Substitutions in a minibinder against a DUF2796 domain

The binder covered a patch of strands, a short helix and loops near the C-terminus of a DUF2796 domain-containing protein from Betaproteobacteria. All structures and binding changes here came from computational modelling, and none was measured.

Target sequence: MSEFLSRTSVAPRLRACVALVGASLIFVSAAQAHGSHSHGHGAVRLMMEGAILSATFDVPLESFLGYDYPPQGAAQEEVWRAFTRRLQNPSSWLQPTAEASCQAVRHEVHPDPATLDAKADIPNIVYRAEFRCDRPEALNAVSFTAFFDHPGLKQLRVQLVSPKGRKTVTVRPRFPALTF

Starting binder, 64 residues: QEEEDEEQERLFEKFFEQFMREQGLDPDFDLDAPGPDDPDYREYRKRIMEAEQQFFKYLAKQNR

The predicted pose of the binder on its target:
């Protein structure tokens, strides 16, 4: 009958003020972190000039392989070989819309993955691909096919430079494309 | 710009969902679970590519 005087003065509710402060600081810091070196995060510089579409991927190698060391065992060796074959085919990385009639004309990779030392840290890989388009005026979109062969790739921050101007877009596997 | 890109992503997601349902397929595939050699993953990639091509044609007609 006298329990009505219990001192539950403040509900043991969450410390909302602490949560609000933390949320505000996190939002600002997260927006400016160039520590986007987290697993599966890469960058692409995409340029359209005349009939040439060029793309430069800068991605942690682990995002492509699922491991960050020289391959160990038959399964990782097969993943490695498949990856090195894809480096020879720019369409495995980027596909412009078919109406633009683009053909791959050049590619390069740095560092060459074949030169990696078993004792060295695996760096970011830089892959550059160039396409010549017969109908550049029809080039209205590109698909980032790199997502389809590399499940460890989670997003690409793309910087697009074209005659229409510049834009930055984050591209993800569920819609792995952008429009000009 | 950022809002337009997010709106376009949402539009594609709705487009893809309808595209898959019209074929009797599940649009909710977990891209992180299977490897690239999984037959279901290869089928999903094919469907995404097909949907993208139709979506870009649709967008091109809206802009021209």
């Amino acid at each position: 009958m006298s329990e009505f005087l219990s001192r539950t003065s403040v509900a043991p509710r969450l410390r909302a003020c602490v949560a609000l402060v933390g949320a505000s600081l996190i939002f600002v810091s997260a927006a400016q972190a160039h520590g986007s070196h987290s697993h599966g995060h890469g960058a692409v510089r995409l340029m359209m000039e005349g009939a040439i579409l060029s793309a430069t991927f800068d991605v942690p190698l682990e995002s492509f392989l699922g491991y960050d060391y020289p391959p160990q065992g038959a399964a990782q060796e097969e993943v490695w070989r498949a990856f090195t074959r894809r480096l020879q085919n720019p369409s495995s990385w980027l596909q412009p819309t078919a109406e633009a009639s683009c053909q791959a004309v050049r590619h390069e990779v740095h560092p060459d993955p074949a030169t990696l030392d078993a004792k060295a840290d695996i760096p970011n890989i830089v892959y550059r691909a160039e396409f010549r388009c017969d109908r550049p005026e029809a080039l209205n979109a590109v698909s980032f096919t790199a997502f389809f062969d590399h499940p460890g790739l989670k997003q690409l921050r793309v910087q697009l430079v074209s005659p229409k101007g510049r834009k930055t877009v984050t591209v993800r596997p569920r819609f792995p494309a952008l429009t000009f | 710009q950022e809002e337009e890109d997010e709106e376009q992503e949402r539009l594609f997601e709705k487009f893809f969902e309808q595209f898959m349902r019209e074929q009797g397929l599940d649009p909710d595939f977990d891209l992180d679970a299977p490897g690239p050699d999984d037959p279901d993953y290869r089928e999903y990639r094919k469907r995404i590519m097909e949907a993208e091509q139709q979506f870009f044609k649709y967008l091109a007609k809206q802009n021209r």

The binder's first helix lay along the target's Lys167–Val169 strand and Phe175. Its connecting loop passed target Pro151 and Pro173, and its second helix crossed Phe148 and Pro176. Each design was compared with the baseline, the best binder up to that point.

1. Phe29→Gly/Ile48→Val/Glu52→His. Binder Phe29 had grazed target Arg174, Ile48 had rested on Phe148 and Pro176, and Glu52 had touched Pro176 and hydrogen-bonded to Ser143. The predicted outcome for target engagement was a loss. No reliable pose emerged, so the contacts could not explain it.

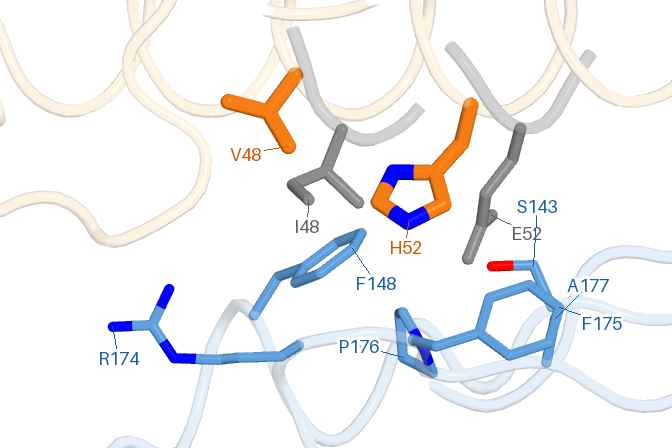
Glu52→His and Ile48→Val, overlaid on the earlier pose near target Ser143, Phe148 and Pro176, with old side chains gray, new ones orange and target residues blue. Here and below, any dashes link polar atoms that lie close in one sampled model; the description keeps to bonds found in a majority of the models.

2. Phe29→Val/Gly35→Ser/Glu52→Met. Besides Phe29 and Glu52, this changed loop residue Gly35, which had brushed target Pro151. The design was predicted to outperform the baseline and replaced it. In a shifted pose, Met52 lay against target Phe175 and Pro176, binder Glu13 paired with Arg174, and Val29 and Ser35 made no stable contact. Methionine plausibly suited that nonpolar surface better than a carboxylate, though its effect was not isolated.

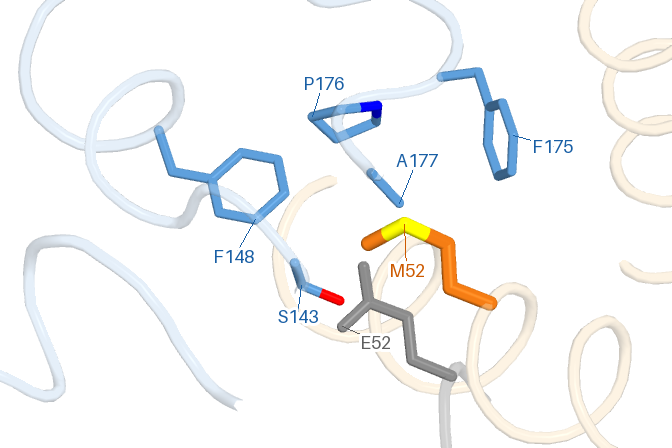
Glu52→Met beside target Ser143, Phe175 and Pro176.

3. Glu13→Arg/Tyr44→Phe. Glu13, in the first helix, had formed the salt bridge to target Arg174, while Tyr44 had no consistent contact. Predicted affinity fell below the baseline. Neither new residue engaged the target, and replacing an acid with a base beside an arginine was the likely cost.

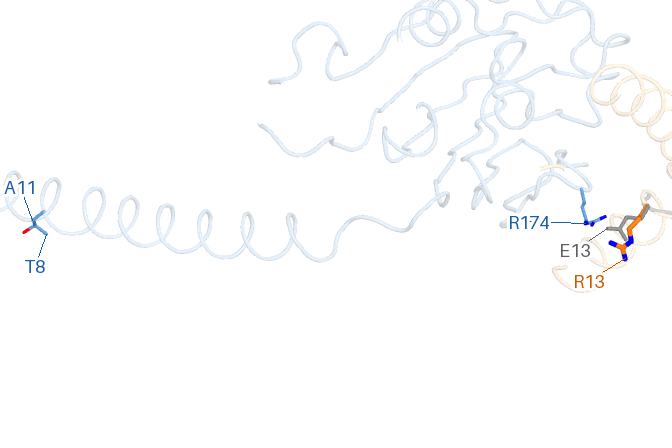
Glu13→Arg with target Arg174, Thr8 and Ala11.

4. Pro27→Gly/Arg45→Lys. Pro27 had no lasting target contact, and Arg45, in the second helix, had leaned on target Phe148 and paired with Asp149. The modelled result was a loss of engagement. Lys45 kept both interactions, but the pose moved and binder Pro36 left Asp149. Glycine may have loosened the loop.

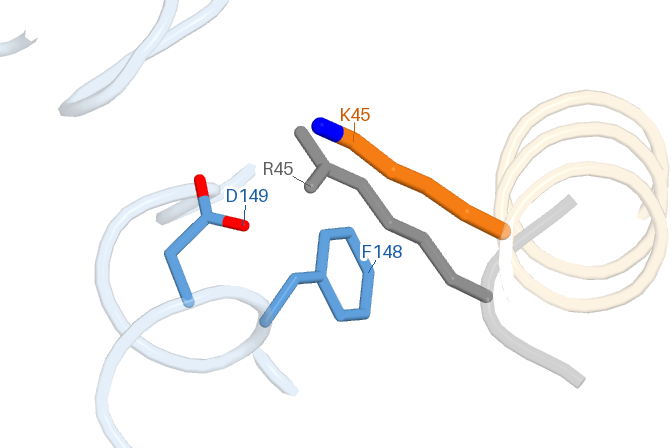
Arg45→Lys beside target Phe148 and Asp149.

5. Phe12→Gln/Pro36→Ala. Phe12 had packed against target Phe175, and Pro36 against Asp149 and Pro151. The baseline was outperformed in the prediction, and this design took over. Gln12 still touched Phe175 and added a hydrogen bond to target Thr179, while Ala36 only skimmed Asp149. Binder Glu6 and Arg10 gained contacts at target Thr170, although the Glu13–Arg174 bridge went. A better-seated first helix may have accounted for the gain.

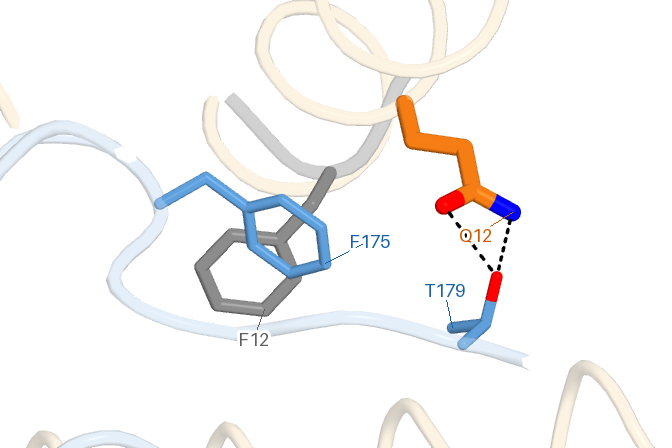
Phe12→Gln near target Phe175 and Thr179, with the old binder overlaid on the new pose.

6. Glu9→Gln/Arg45→Met. Glu9 had lain on target Val169 and Phe175, and Arg45 still contacted Phe148 and Asp149. Computed affinity roughly matched the baseline, which was kept. Gln9 traded Phe175 for a hydrogen bond to the target's Ala177 backbone, and Met45 touched Phe147, Phe148 and Pro173. Nonpolar packing apparently could stand in for the salt bridge.

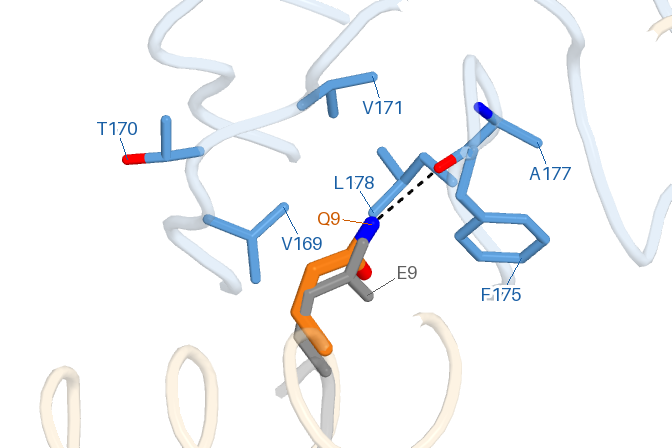
Glu9→Gln near target Val169, Phe175 and Ala177, with the old binder overlaid on the new pose.

7. Gln12→Ile/Arg45→Ile/Ile48→Tyr. Gln12 had bonded to target Thr179, Arg45 had paired with Asp149, and both Arg45 and Ile48 had touched Phe148. Predicted engagement was essentially unchanged, and the baseline stood. Ile12 and Ile45 kept the packing without the polar interactions, while Tyr48 stayed on Phe148 and hydrogen-bonded to the target's Arg174 backbone. Gains and losses probably cancelled.

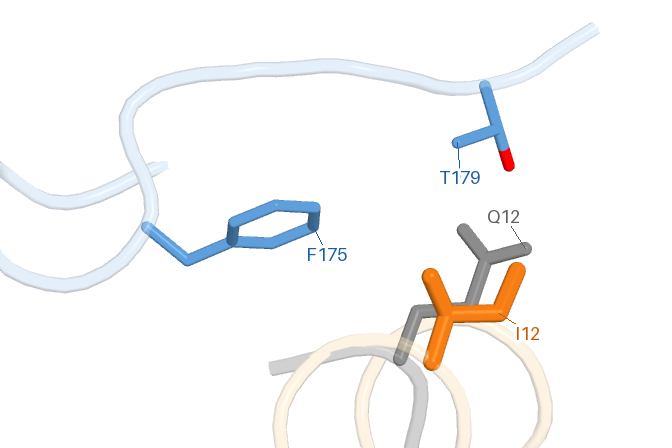
Gln12→Ile near target Phe175 and Thr179, with the old binder overlaid on the new pose.

8. Glu13→Asp/Phe55→Met/Phe56→Met. All three original residues had touched target Phe175. Glu13 had also paired with Arg172, and Phe56 had covered Ala141 and Ala177. The baseline was predicted to be much the better binder. The design had no trustworthy pose to inspect, but shortening the acid and removing both rings may have stripped too much from around Phe175.

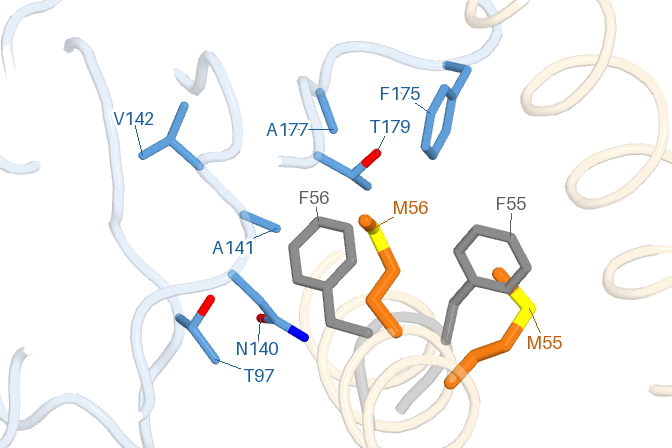
Phe55→Met and Phe56→Met, overlaid on the earlier pose near target Ala141, Phe175 and Ala177.

9. Glu2→Thr/Glu9→Asn/Gln53→Leu. Glu2 had paired with target Arg157 and touched Thr168, Glu9 had rested on Val169 and Phe175, and Gln53 had bonded to the Ala98 backbone. Modelled affinity decreased. The pose shifted, and Asn9 bonded to the target's Thr170 backbone while binder Arg10 let go of it. Thr2 lost the salt bridge and Leu53 lost contact, so forfeited polar interactions were a likely cause.

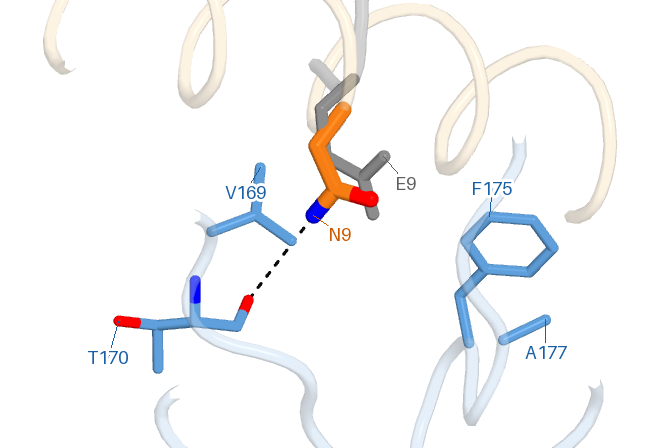
Glu9→Asn near target Val169 and Thr170, with the old binder overlaid on the new pose.

10. Arg10→Glu/Leu31→Met/Met52→Arg. Arg10 had bonded to the target's Thr170 backbone and lain against the like-charged Arg172. Leu31 had touched Pro173, and Met52 had covered Ser143, Phe148 and Pro176. The predicted outcome was a large loss. In a displaced pose, Glu10 found no partner despite its complementary charge, and Met31 disengaged. Arg52 bonded to the backbone of target Pro173 and Arg174, but its charge may have suited this largely nonpolar site poorly.

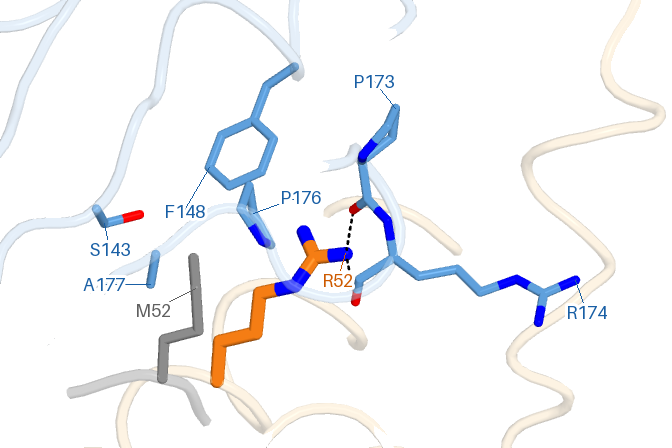
Met52→Arg among target Phe148, Pro173, Arg174 and Pro176.

11. Glu6→Ile/Gln8→Glu. Glu6 had packed on target Val169 and Thr170, hydrogen-bonding to the latter's backbone and side chain, while Gln8 had just reached Lys167. The baseline remained the better binder by prediction. Ile6 and Glu8 made only glancing contacts, and binder Arg10 and Glu13 lost their bonds to Thr170 and Arg172. Isoleucine cannot hydrogen-bond through its side chain, which probably weakened the helix's hold on this strand.

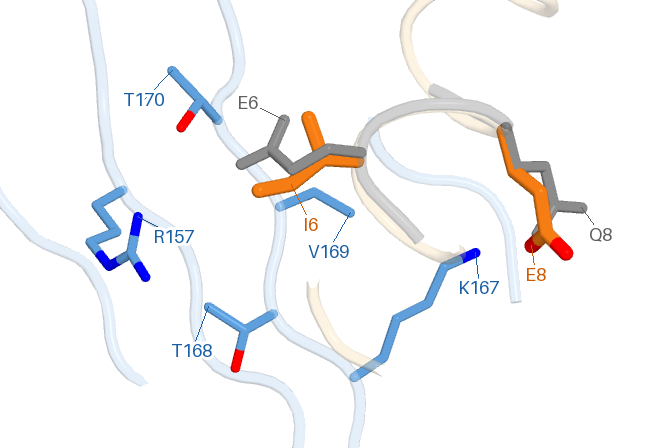
Glu6→Ile and Gln8→Glu along target Lys167 to Thr170.

12. Glu9→Gln/Arg45→Met/Met49→Phe. This combined the pair from design 6 with a substitution at Met49, which had touched target Thr145 and Phe148. Predicted affinity increased, and the design became the baseline. Phe49 spread over target Ser143, Phe144, Thr145, Phe148 and Pro176, and the pose shifted, bringing binder Phe16 and the Val29 backbone onto Arg174. Since the pair alone had been neutral, Phe49 made the difference in this background, presumably by filling the nonpolar patch more fully.

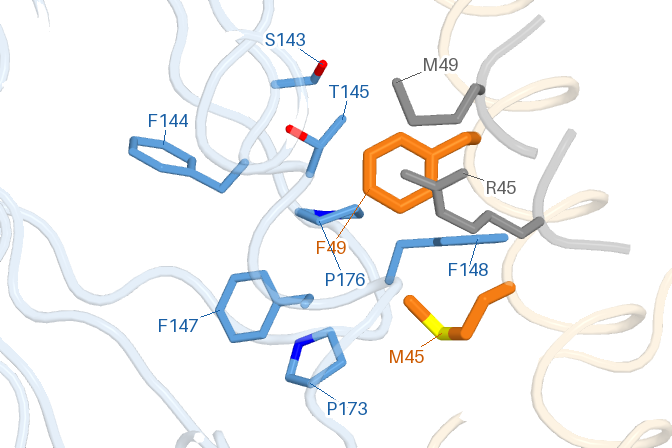
Met49→Phe and Arg45→Met against target Phe144, Thr145, Phe147, Phe148 and Pro176.

13. Tyr41→Arg/Phe56→Leu. Tyr41 had bonded to the target's Phe147 backbone and touched Pro151, and Phe56 had spanned Ala141, Phe175, Ala177 and Thr179. The computed outcome was little change, so the baseline stayed. Arg41 added a bond to the Phe148 backbone, while Leu56 retained only Ala141. Either these offset each other or the ring was dispensable here.

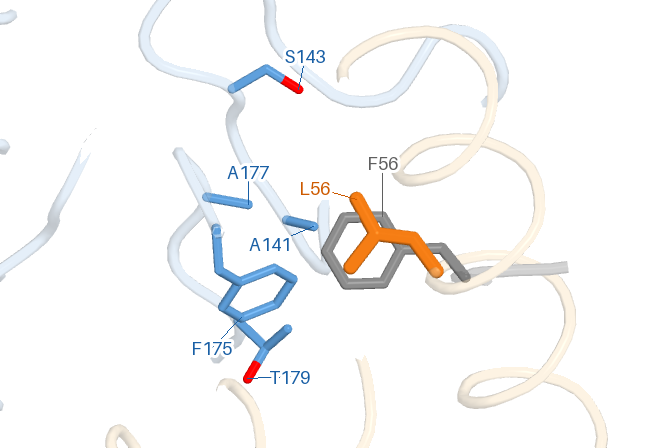
Phe56→Leu near target Ala141, Phe175, Ala177 and Thr179.

14. Asp5→Thr/Glu6→Trp/Ala33→Gly. Asp5 had touched target Lys167 and bonded to the Thr168 backbone, Glu6 had held Thr170, and Ala33 had grazed Pro151. The baseline was predicted to bind far better. Thr5 still packed but lost its hydrogen bond, Trp6 made no stable contact, and Gly33 stayed peripheral. The Glu13–Arg172 bridge also went. As in design 11, losing polar anchors on the target strand was the probable cause.

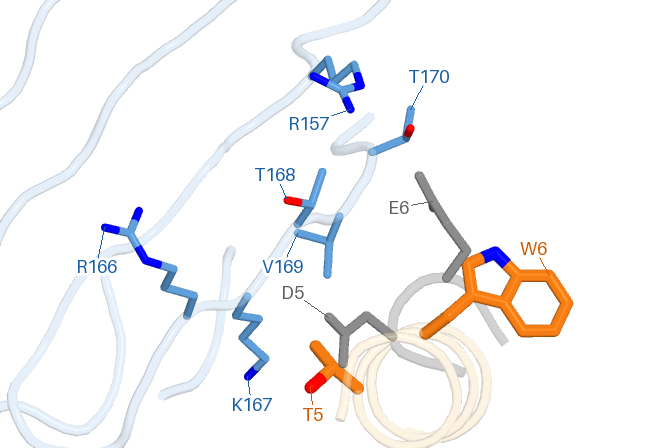
Asp5→Thr and Glu6→Trp along target Lys167 to Thr170.

15. Ala33→Gly/Tyr41→Arg/Tyr44→Phe. Ala33 and Tyr44 had lightly touched target Pro151 and Arg174, respectively, and Tyr41 had contacted Phe147 and Pro151. Predicted affinity dropped below the baseline. Arg41 bonded as in design 13, while Gly33 and Phe44 made no lasting contact. Such small contact changes did not readily explain the drop.

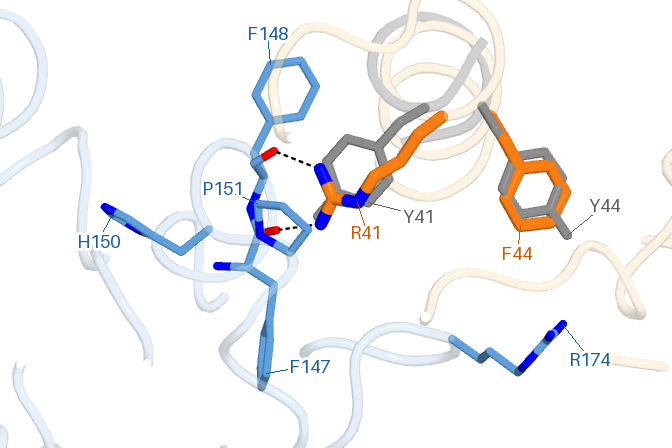
Tyr41→Arg and Tyr44→Phe near target Phe147, Phe148, Pro151 and Arg174.

Design 12 was the best overall, with a confidently modelled interface and predicted binding far better than at the start. It carried Glu9→Gln/Phe12→Gln/Phe29→Val/Gly35→Ser/Pro36→Ala/Arg45→Met/Met49→Phe/Glu52→Met.

Final binder: QEEEDEEQQRLQEKFFEQFMREQGLDPDVDLDAPSADDPDYREYMKRIFEAMQQFFKYLAKQNR

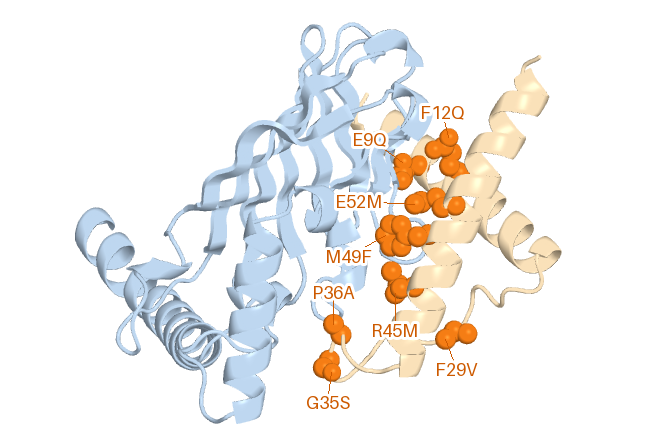
The final complex, with the target pale blue, the binder pale orange and side chains that differ from the start as orange spheres.

The predictions favored a nonpolar second helix against target Phe148, Phe175 and Pro176. The clearest evidence was for phenylalanine at binder position 49, accompanied by methionine at 45 and 52 and phenylalanine at 55 and 56. Position 45 did not need its salt bridge, and leucine at 56 was tolerated alongside Arg41.

On the first helix they favored polar partners: binder Glu2 for target Arg157, Asp5 and Glu6 for the Thr168–Thr170 strand, and Glu13 for Arg172. Glutamines at 9 and 12 reached Ala177 and Thr179, though neither was shown to be essential.

The changes to avoid, all inferred from combined substitutions, were hydrophobic residues at 6, charge reversal at 10 or 13, arginine or histidine at 52, removal of both rings at 55 and 56, and new glycines in the connecting loop.